Side-chain choices for a minibinder against adenosylmethionine decarboxylase

This site on adenosylmethionine decarboxylase from Chloroflexota poses a mixed chemical problem. An exposed helix carries nonpolar side chains among acidic and polar ones, with largely polar loops alongside. A binder has to cover the greasy surface while leaving the charged groups either solvated or paired.

Target sequence: MLHVMLDLYGCNAELLADEALLRQVLNEYPTRIGMVKVSPVELRDIKTSNPLDDGFSGFVIIATSHISLHAWPPYGMVNIDIFSCEDFDAQETIIYAQTMFQTDDVEIHAVERALRSPRMSTKLAMQR

The starting design is a 77-residue minibinder that meets the site with two helices and a loop: GFDIAEFRRLRRRLRRLWARAIELFLALDGASPARRKRLKEQIRATFRQAKEVKEKMRALGMVDPYENVYQDEKYDQ

Co-folded model of the target and the binder:
Amino acid sequence: MLHVMLDLYGCNAELLADEALLRQVLNEYPTRIGMVKVSPVELRDIKTSNPLDDGFSGFVIIATSHISLHAWPPYGMVNIDIFSCEDFDAQETIIYAQTMFQTDDVEIHAVERALRSPRMSTKLAMQR
Amino acid sequence: GFDIAEFRRLRRRLRRLWARAIELFLALDGASPARRKRLKEQIRATFRQAKEVKEKMRALGMVDPYENVYQDEKYDQ
């Protein structure tokens, strides 16, 4: 299973504070990267004891796992997780996020995990 | 002194670059593999241009290239 983690810096802070835009991103992101959404978007306005940590947290369930985001308007930062059993184009995932949040500054982490999953073992056997 | 006219000019250019990036990204939908590759290269070139504009804005002494647009709209007339 592929797990792509994006940390976007220097984003347009007004976009990160726009709840309607964040909901739109979570609704459209699966389709634009060739994945199927299977639940309504969950998105929450998060308030803490420190206003610099105020932001939004949300996710959407896809047929093969999930997409989540955490937006931090005071820092101009967003964290995005994409976890899936299906292969997806990580490059288009990154380009979409950079385009929607208006940044050229992204930290990318990608790992292959759940290597003992029955889905993974079947896929490797079929590739042989 | 701070050159607010140049800062505003660069900010408008930055907004146009992001509008261009959105248009190019939307064009990926239904594109052939060859066209997708070309579009991705154009999008990445747009990101590089945006980085250059942001660097010029930082050189004028601004830390956040978006800050004044959204805080002081009444002064942007």

All structures and binding outcomes here come from prediction, and none has been measured. Each variant is compared with the working design, meaning the best one up to that point.

1. K51H, in the binder's second helix, is expected to enhance affinity. Lys51 only rests against the target's Asp104, whereas His51 keeps that contact and adds a hydrogen bond. The shorter, stiffer side chain may hold a donor in a better place for the carboxylate. Although binder Tyr66 loses its hydrogen bond to the backbone of target Gln102, K51H is carried forward.

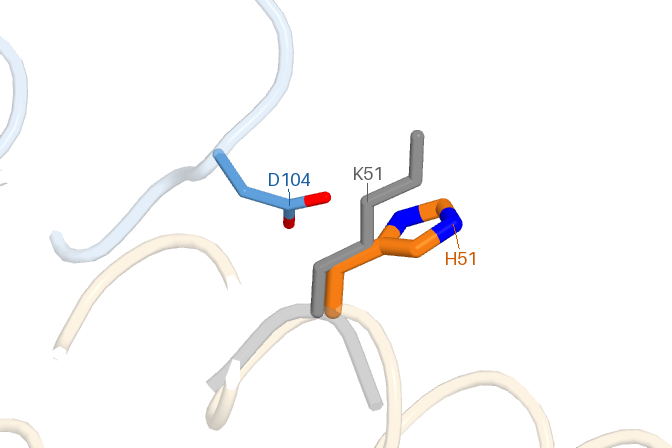
K51H beside target Asp104, with the old side chain in gray, the new one in orange and the target's residues in blue. Throughout, dashed lines are the polar contacts of just the one model drawn; the text follows the consensus of the predictions, so the two can differ.

2. Y66L, in the binder's loop, has a strongly negative predicted effect. In the working design Tyr66 lies against target Tyr75, and with leucine the model cannot place the binder reliably. A branched aliphatic group may be a poor substitute for the flat ring, so Tyr66 stays.

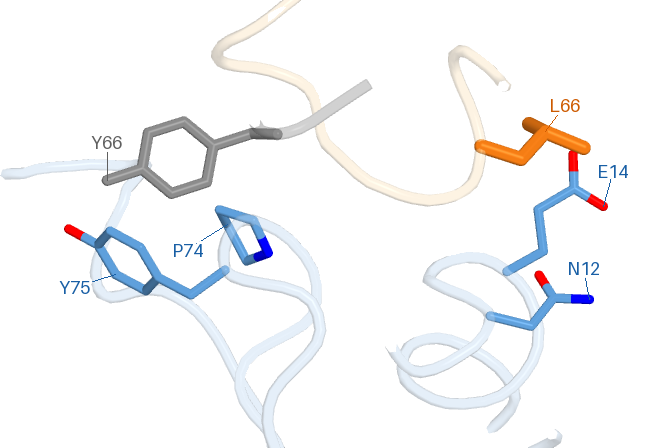
Y66L laid onto the earlier design's pose, with target Asn12, Glu14, Pro74 and Tyr75.

3. Q71Y makes the design far less likely to bind, by the model. Gln71, also in the loop, only grazes target Glu14, yet the tyrosine variant has no dependable binding mode. So faint a contact does not explain so large a loss.

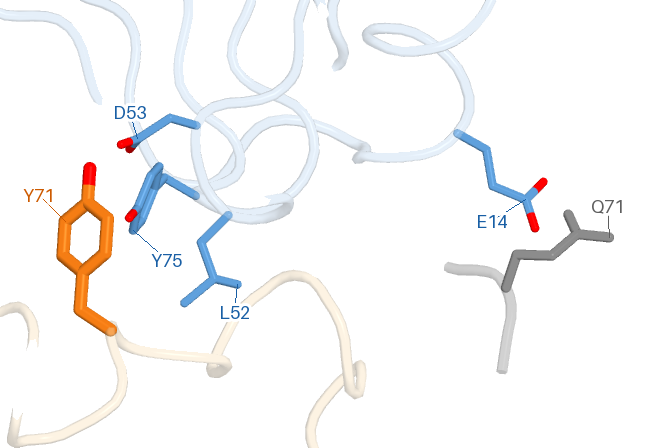
Q71Y superimposed on the earlier pose, near target Glu14, Leu52, Asp53 and Tyr75.

4. H51F is expected to reduce affinity sharply. His51 hydrogen-bonds to target Asp104, while the phenylalanine variant gives no convincing complex. Phenylalanine offers a ring without polar atoms, which suggests that this carboxylate needs a polar partner.

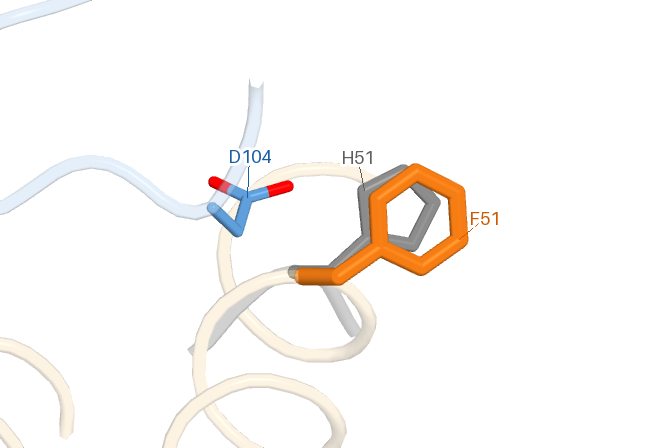
H51F next to target Asp104.

5. With Y66W, the binder is predicted to bind more weakly. Trp66 lies against target Asn12 instead of Tyr75, and binder Lys54 loses its hydrogen bond to the backbone of target Gly10. The penalty is milder than with leucine, so an aromatic ring seems useful here, though the larger indole may not fit where tyrosine does.

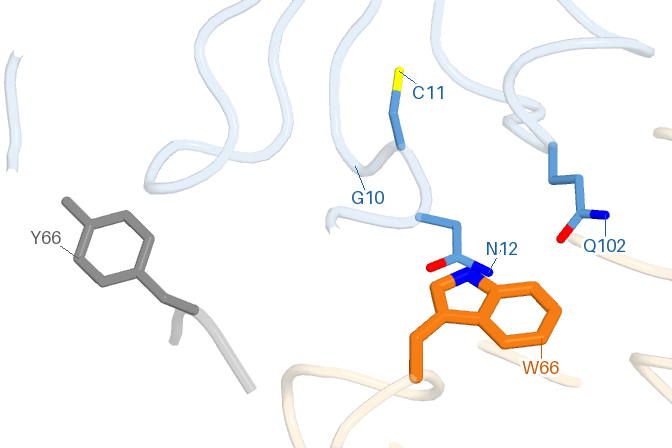
Y66W with the old binder laid onto the new pose, showing target Gly10, Cys11, Asn12 and Gln102.

6. For F25Y/Q71Y, the predicted effect is strongly negative. Phe25, on the first helix, covers target Arg32, Ile95 and Tyr96, and Gln71 brushes Glu14, but the new residues cannot be placed with any certainty. Q71Y causes a large loss by itself, so this variant says little about F25Y.

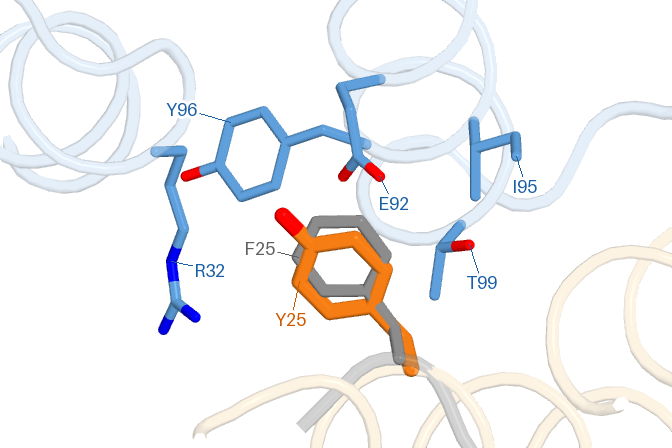
F25Y among target Arg32, Glu92, Ile95, Tyr96 and Thr99.

7. The F47N/Y70A variant is predicted to bind much more weakly. It removes the second helix's Phe47 from target Ile95 and Gln98, and the loop's Tyr70 from target Asn12, leaving no trustworthy arrangement. Lost aromatic packing is a plausible cause, but the two replacements cannot be judged separately.

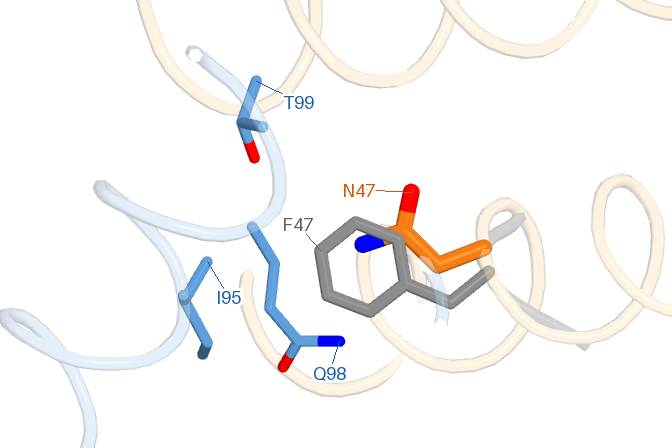
F47N overlaid on the earlier pose, with target Ile95, Gln98 and Thr99.

8. F25Y/E67G is more likely to bind, by the model. Tyr25 retains the contacts with target Arg32, Ile95 and Tyr96 and also reaches Thr99. In the loop, Glu67 has no lasting partner, while Gly67 just meets target Gly10. Elsewhere, binder Lys40 gives up its salt bridge to Asp89 and its packing against Glu92, and binder Lys54 loses its salt bridge to Asp104. Wider ring contact, a more flexible loop or less negative charge near an acidic surface could each account for the gain. Both replacements join K51H in the working design.

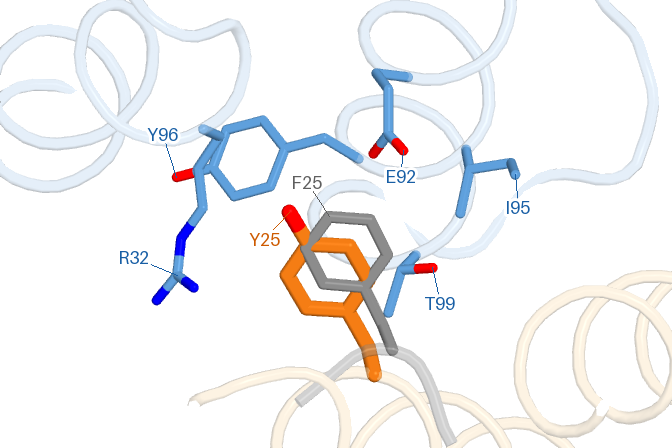
F25Y and the surrounding target residues Arg32, Glu92, Ile95, Tyr96 and Thr99.

9. A21G/D29A is expected to reduce affinity greatly. Ala21, in the first helix, makes only glancing contact with target Thr99, and Asp29, in the following loop, forms a salt bridge with target Arg32. The variant settles into no clear orientation. Glycine can destabilize a helix and alanine cannot pair with arginine, so either or both may be responsible.

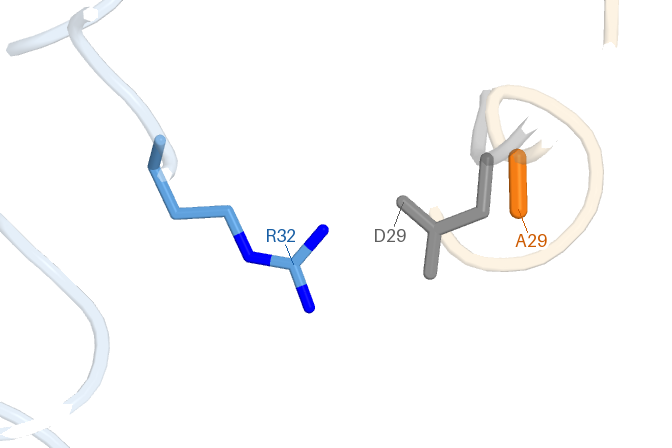
D29A placed on the earlier design's pose, opposite target Arg32.

10. The predicted effect of D29H is negative. His29 has no persistent target contact to replace the salt bridge with Arg32, and binder Phe47 slips off target Thr99. Binder Lys40 regains its pairing with Asp89 and Gln71 settles against Glu14, apparently without compensating. This argues for an acid at position 29.

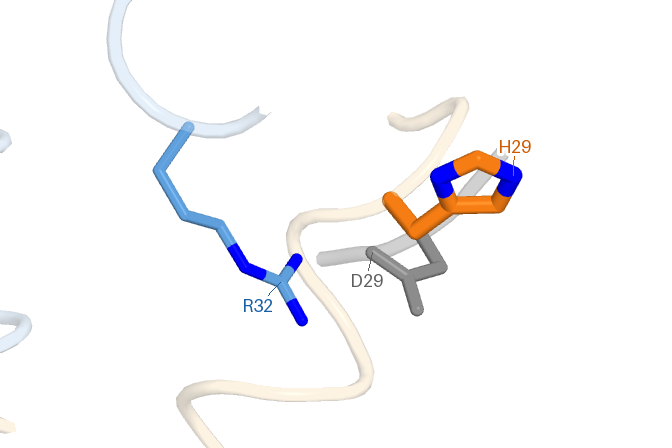
D29H shown with target Arg32.

11. By the model, W18T/R36K is much less likely to bind. Trp18, on the first helix, covers target Gln102 and Thr103, while Arg36, on the second, pairs with target Glu92. No reliable complex emerges after the change. Lysine preserves the charge, making the lost indole the likelier cause, though this variant does not isolate it.

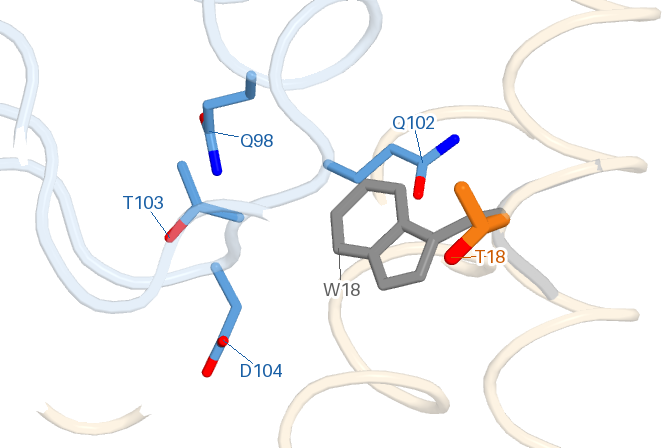
W18T laid over the earlier pose, near target Gln98, Gln102, Thr103 and Asp104.

12. With A21L, the design is predicted to bind far more weakly. Ala21 scarcely reaches target Thr99, and with leucine the binder's placement becomes uncertain. The interface contacts do not explain this, but a bulky side chain might disturb the packing between the binder's own helices.

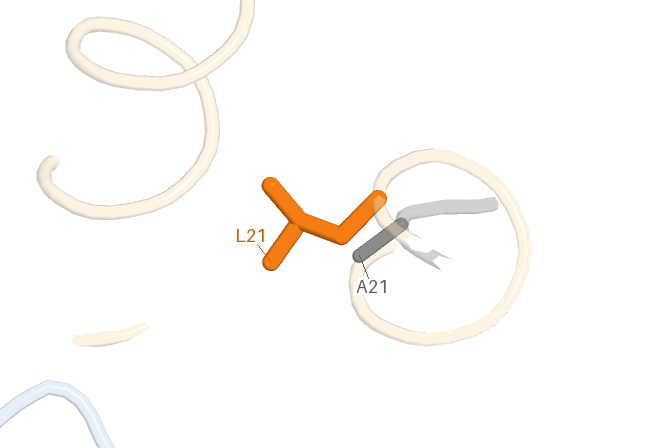
A21L, with no target residue close enough to be drawn.

13. F47V has a strongly negative predicted effect. In the working design Phe47 rests on target Gln98 and Thr99, whereas Val47 contacts Asp104 instead. Valine probably lacks the reach to cover the target helix, and it offers nothing polar to a carboxylate.

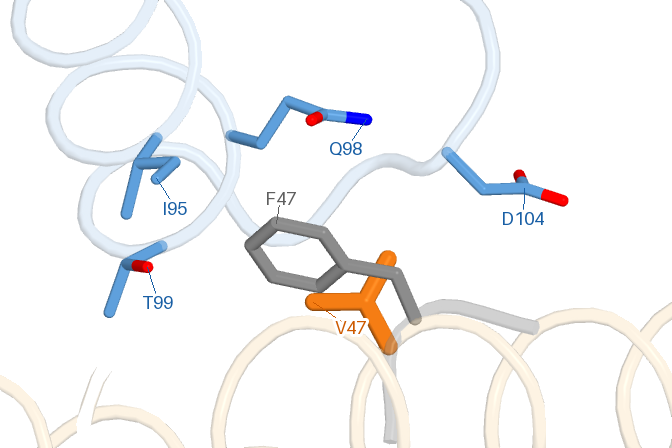
F47V with target Ile95, Gln98, Thr99 and Asp104.

14. F47A is expected to reduce affinity. Ala47 likewise trades target Gln98 and Thr99 for Asp104, and binder His51 loses its hydrogen bond to that acid. In the binder's loop, Asn68 gains a hydrogen bond to the Pro74 backbone and Gln71 leans on Glu14. Alanine costs less than valine, so size cannot be the whole explanation. Those loop contacts, or alanine's greater preference for helices, may soften the loss.

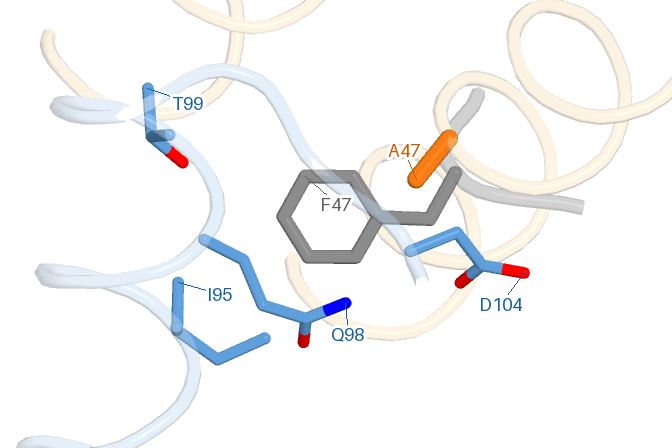
F47A in a close-up that includes target Ile95, Gln98, Thr99 and Asp104.

15. W18S makes binding far less likely in the model. Trp18 spreads over target Gln102 and Thr103, and with serine there is no well-defined complex. This single replacement supports the inference that the broad indole surface matters, even against a polar loop.

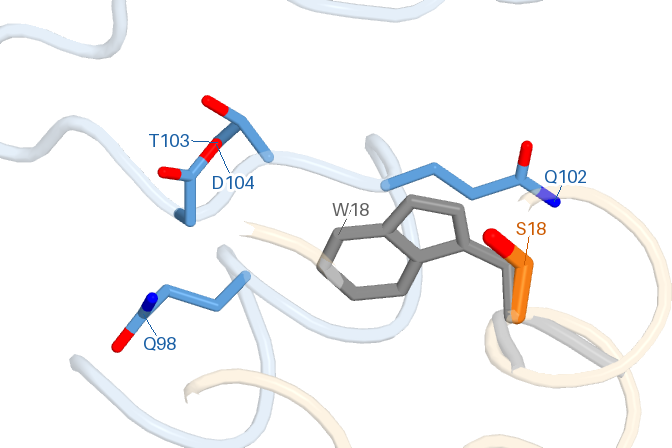
W18S superimposed on the earlier pose, beside target Gln98, Gln102, Thr103 and Asp104.

16. H51N/K54R is predicted to bind more weakly. Asn51 still touches target Asp104 but lacks histidine's hydrogen bond, and Arg54 only skims target Gly10, whose backbone lysine bonds to. New contacts from binder Phe47 to Asp104, Asn68 to the Pro74 backbone and Gln71 to Glu14 do not make up the difference. Donor geometry seems to matter, although neither replacement can be blamed alone.

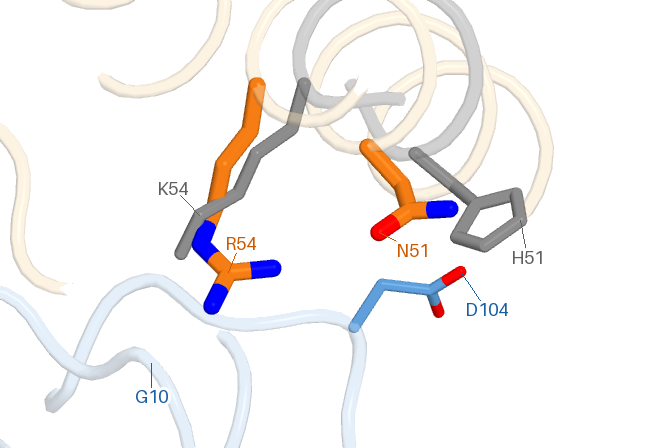
H51N/K54R with target Gly10 and Asp104.

17. R44L, on the second helix, has a positive predicted effect. Arg44 makes only marginal contact with target Gln91 and Ile95, while Leu44 sits against Ile95, plausibly a better match for that hydrocarbon side chain. Binder Trp18 also reaches target Asp104, and Lys54 recovers its salt bridge there. Binder Glu55 comes near the same acid, a possible repulsion, but the replacement is kept.

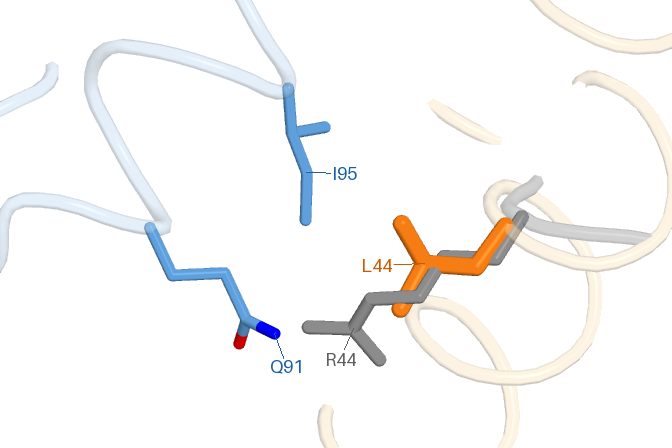
R44L alongside target Gln91 and Ile95.

The best design overall carries F25Y/R44L/K51H/E67G. It has a confidently modelled interface and is predicted to bind much more tightly than the start.

Final sequence: GFDIAEFRRLRRRLRRLWARAIELYLALDGASPARRKRLKEQILATFRQAHEVKEKMRALGMVDPYGNVYQDEKYDQ

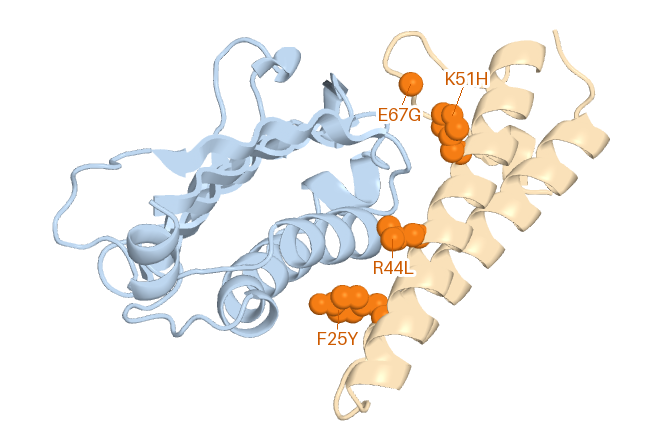
The whole final complex, with the target in pale blue, the binder in pale orange and the side chains that differ from the start as orange spheres.

The predictions favor a binder that covers the target helix around Ile95 and Thr99 with aromatic and aliphatic side chains. Here these are Ile22, Tyr25, Ile43, Leu44 and Phe47, with Trp18 extending the cover over the target's Gln102 to Asp104. The case for large rings is clearest at binder positions 18 and 47. Tyr25 is favored only as a pair with Gly67, and the two isoleucines are untested.

Around that patch, the model prefers well-placed polar partners: binder Asp29 for target Arg32, His51 for Asp104, and Lys54 for both Asp104 and the Gly10 backbone. Binder Arg36 and Lys40 pair with target Glu92, though their separate worth is unknown. In the binder's loop, tyrosine at position 66 suits target Tyr75 better than either alternative tried.

The changes to avoid in the binder, by these predictions, are shrinking Trp18 or Phe47, removing the acid at 29 and putting a nonpolar ring at 51. Added bulk at Ala21 or Gln71 is also heavily disfavored, so a residue with little target contact is not necessarily free to change.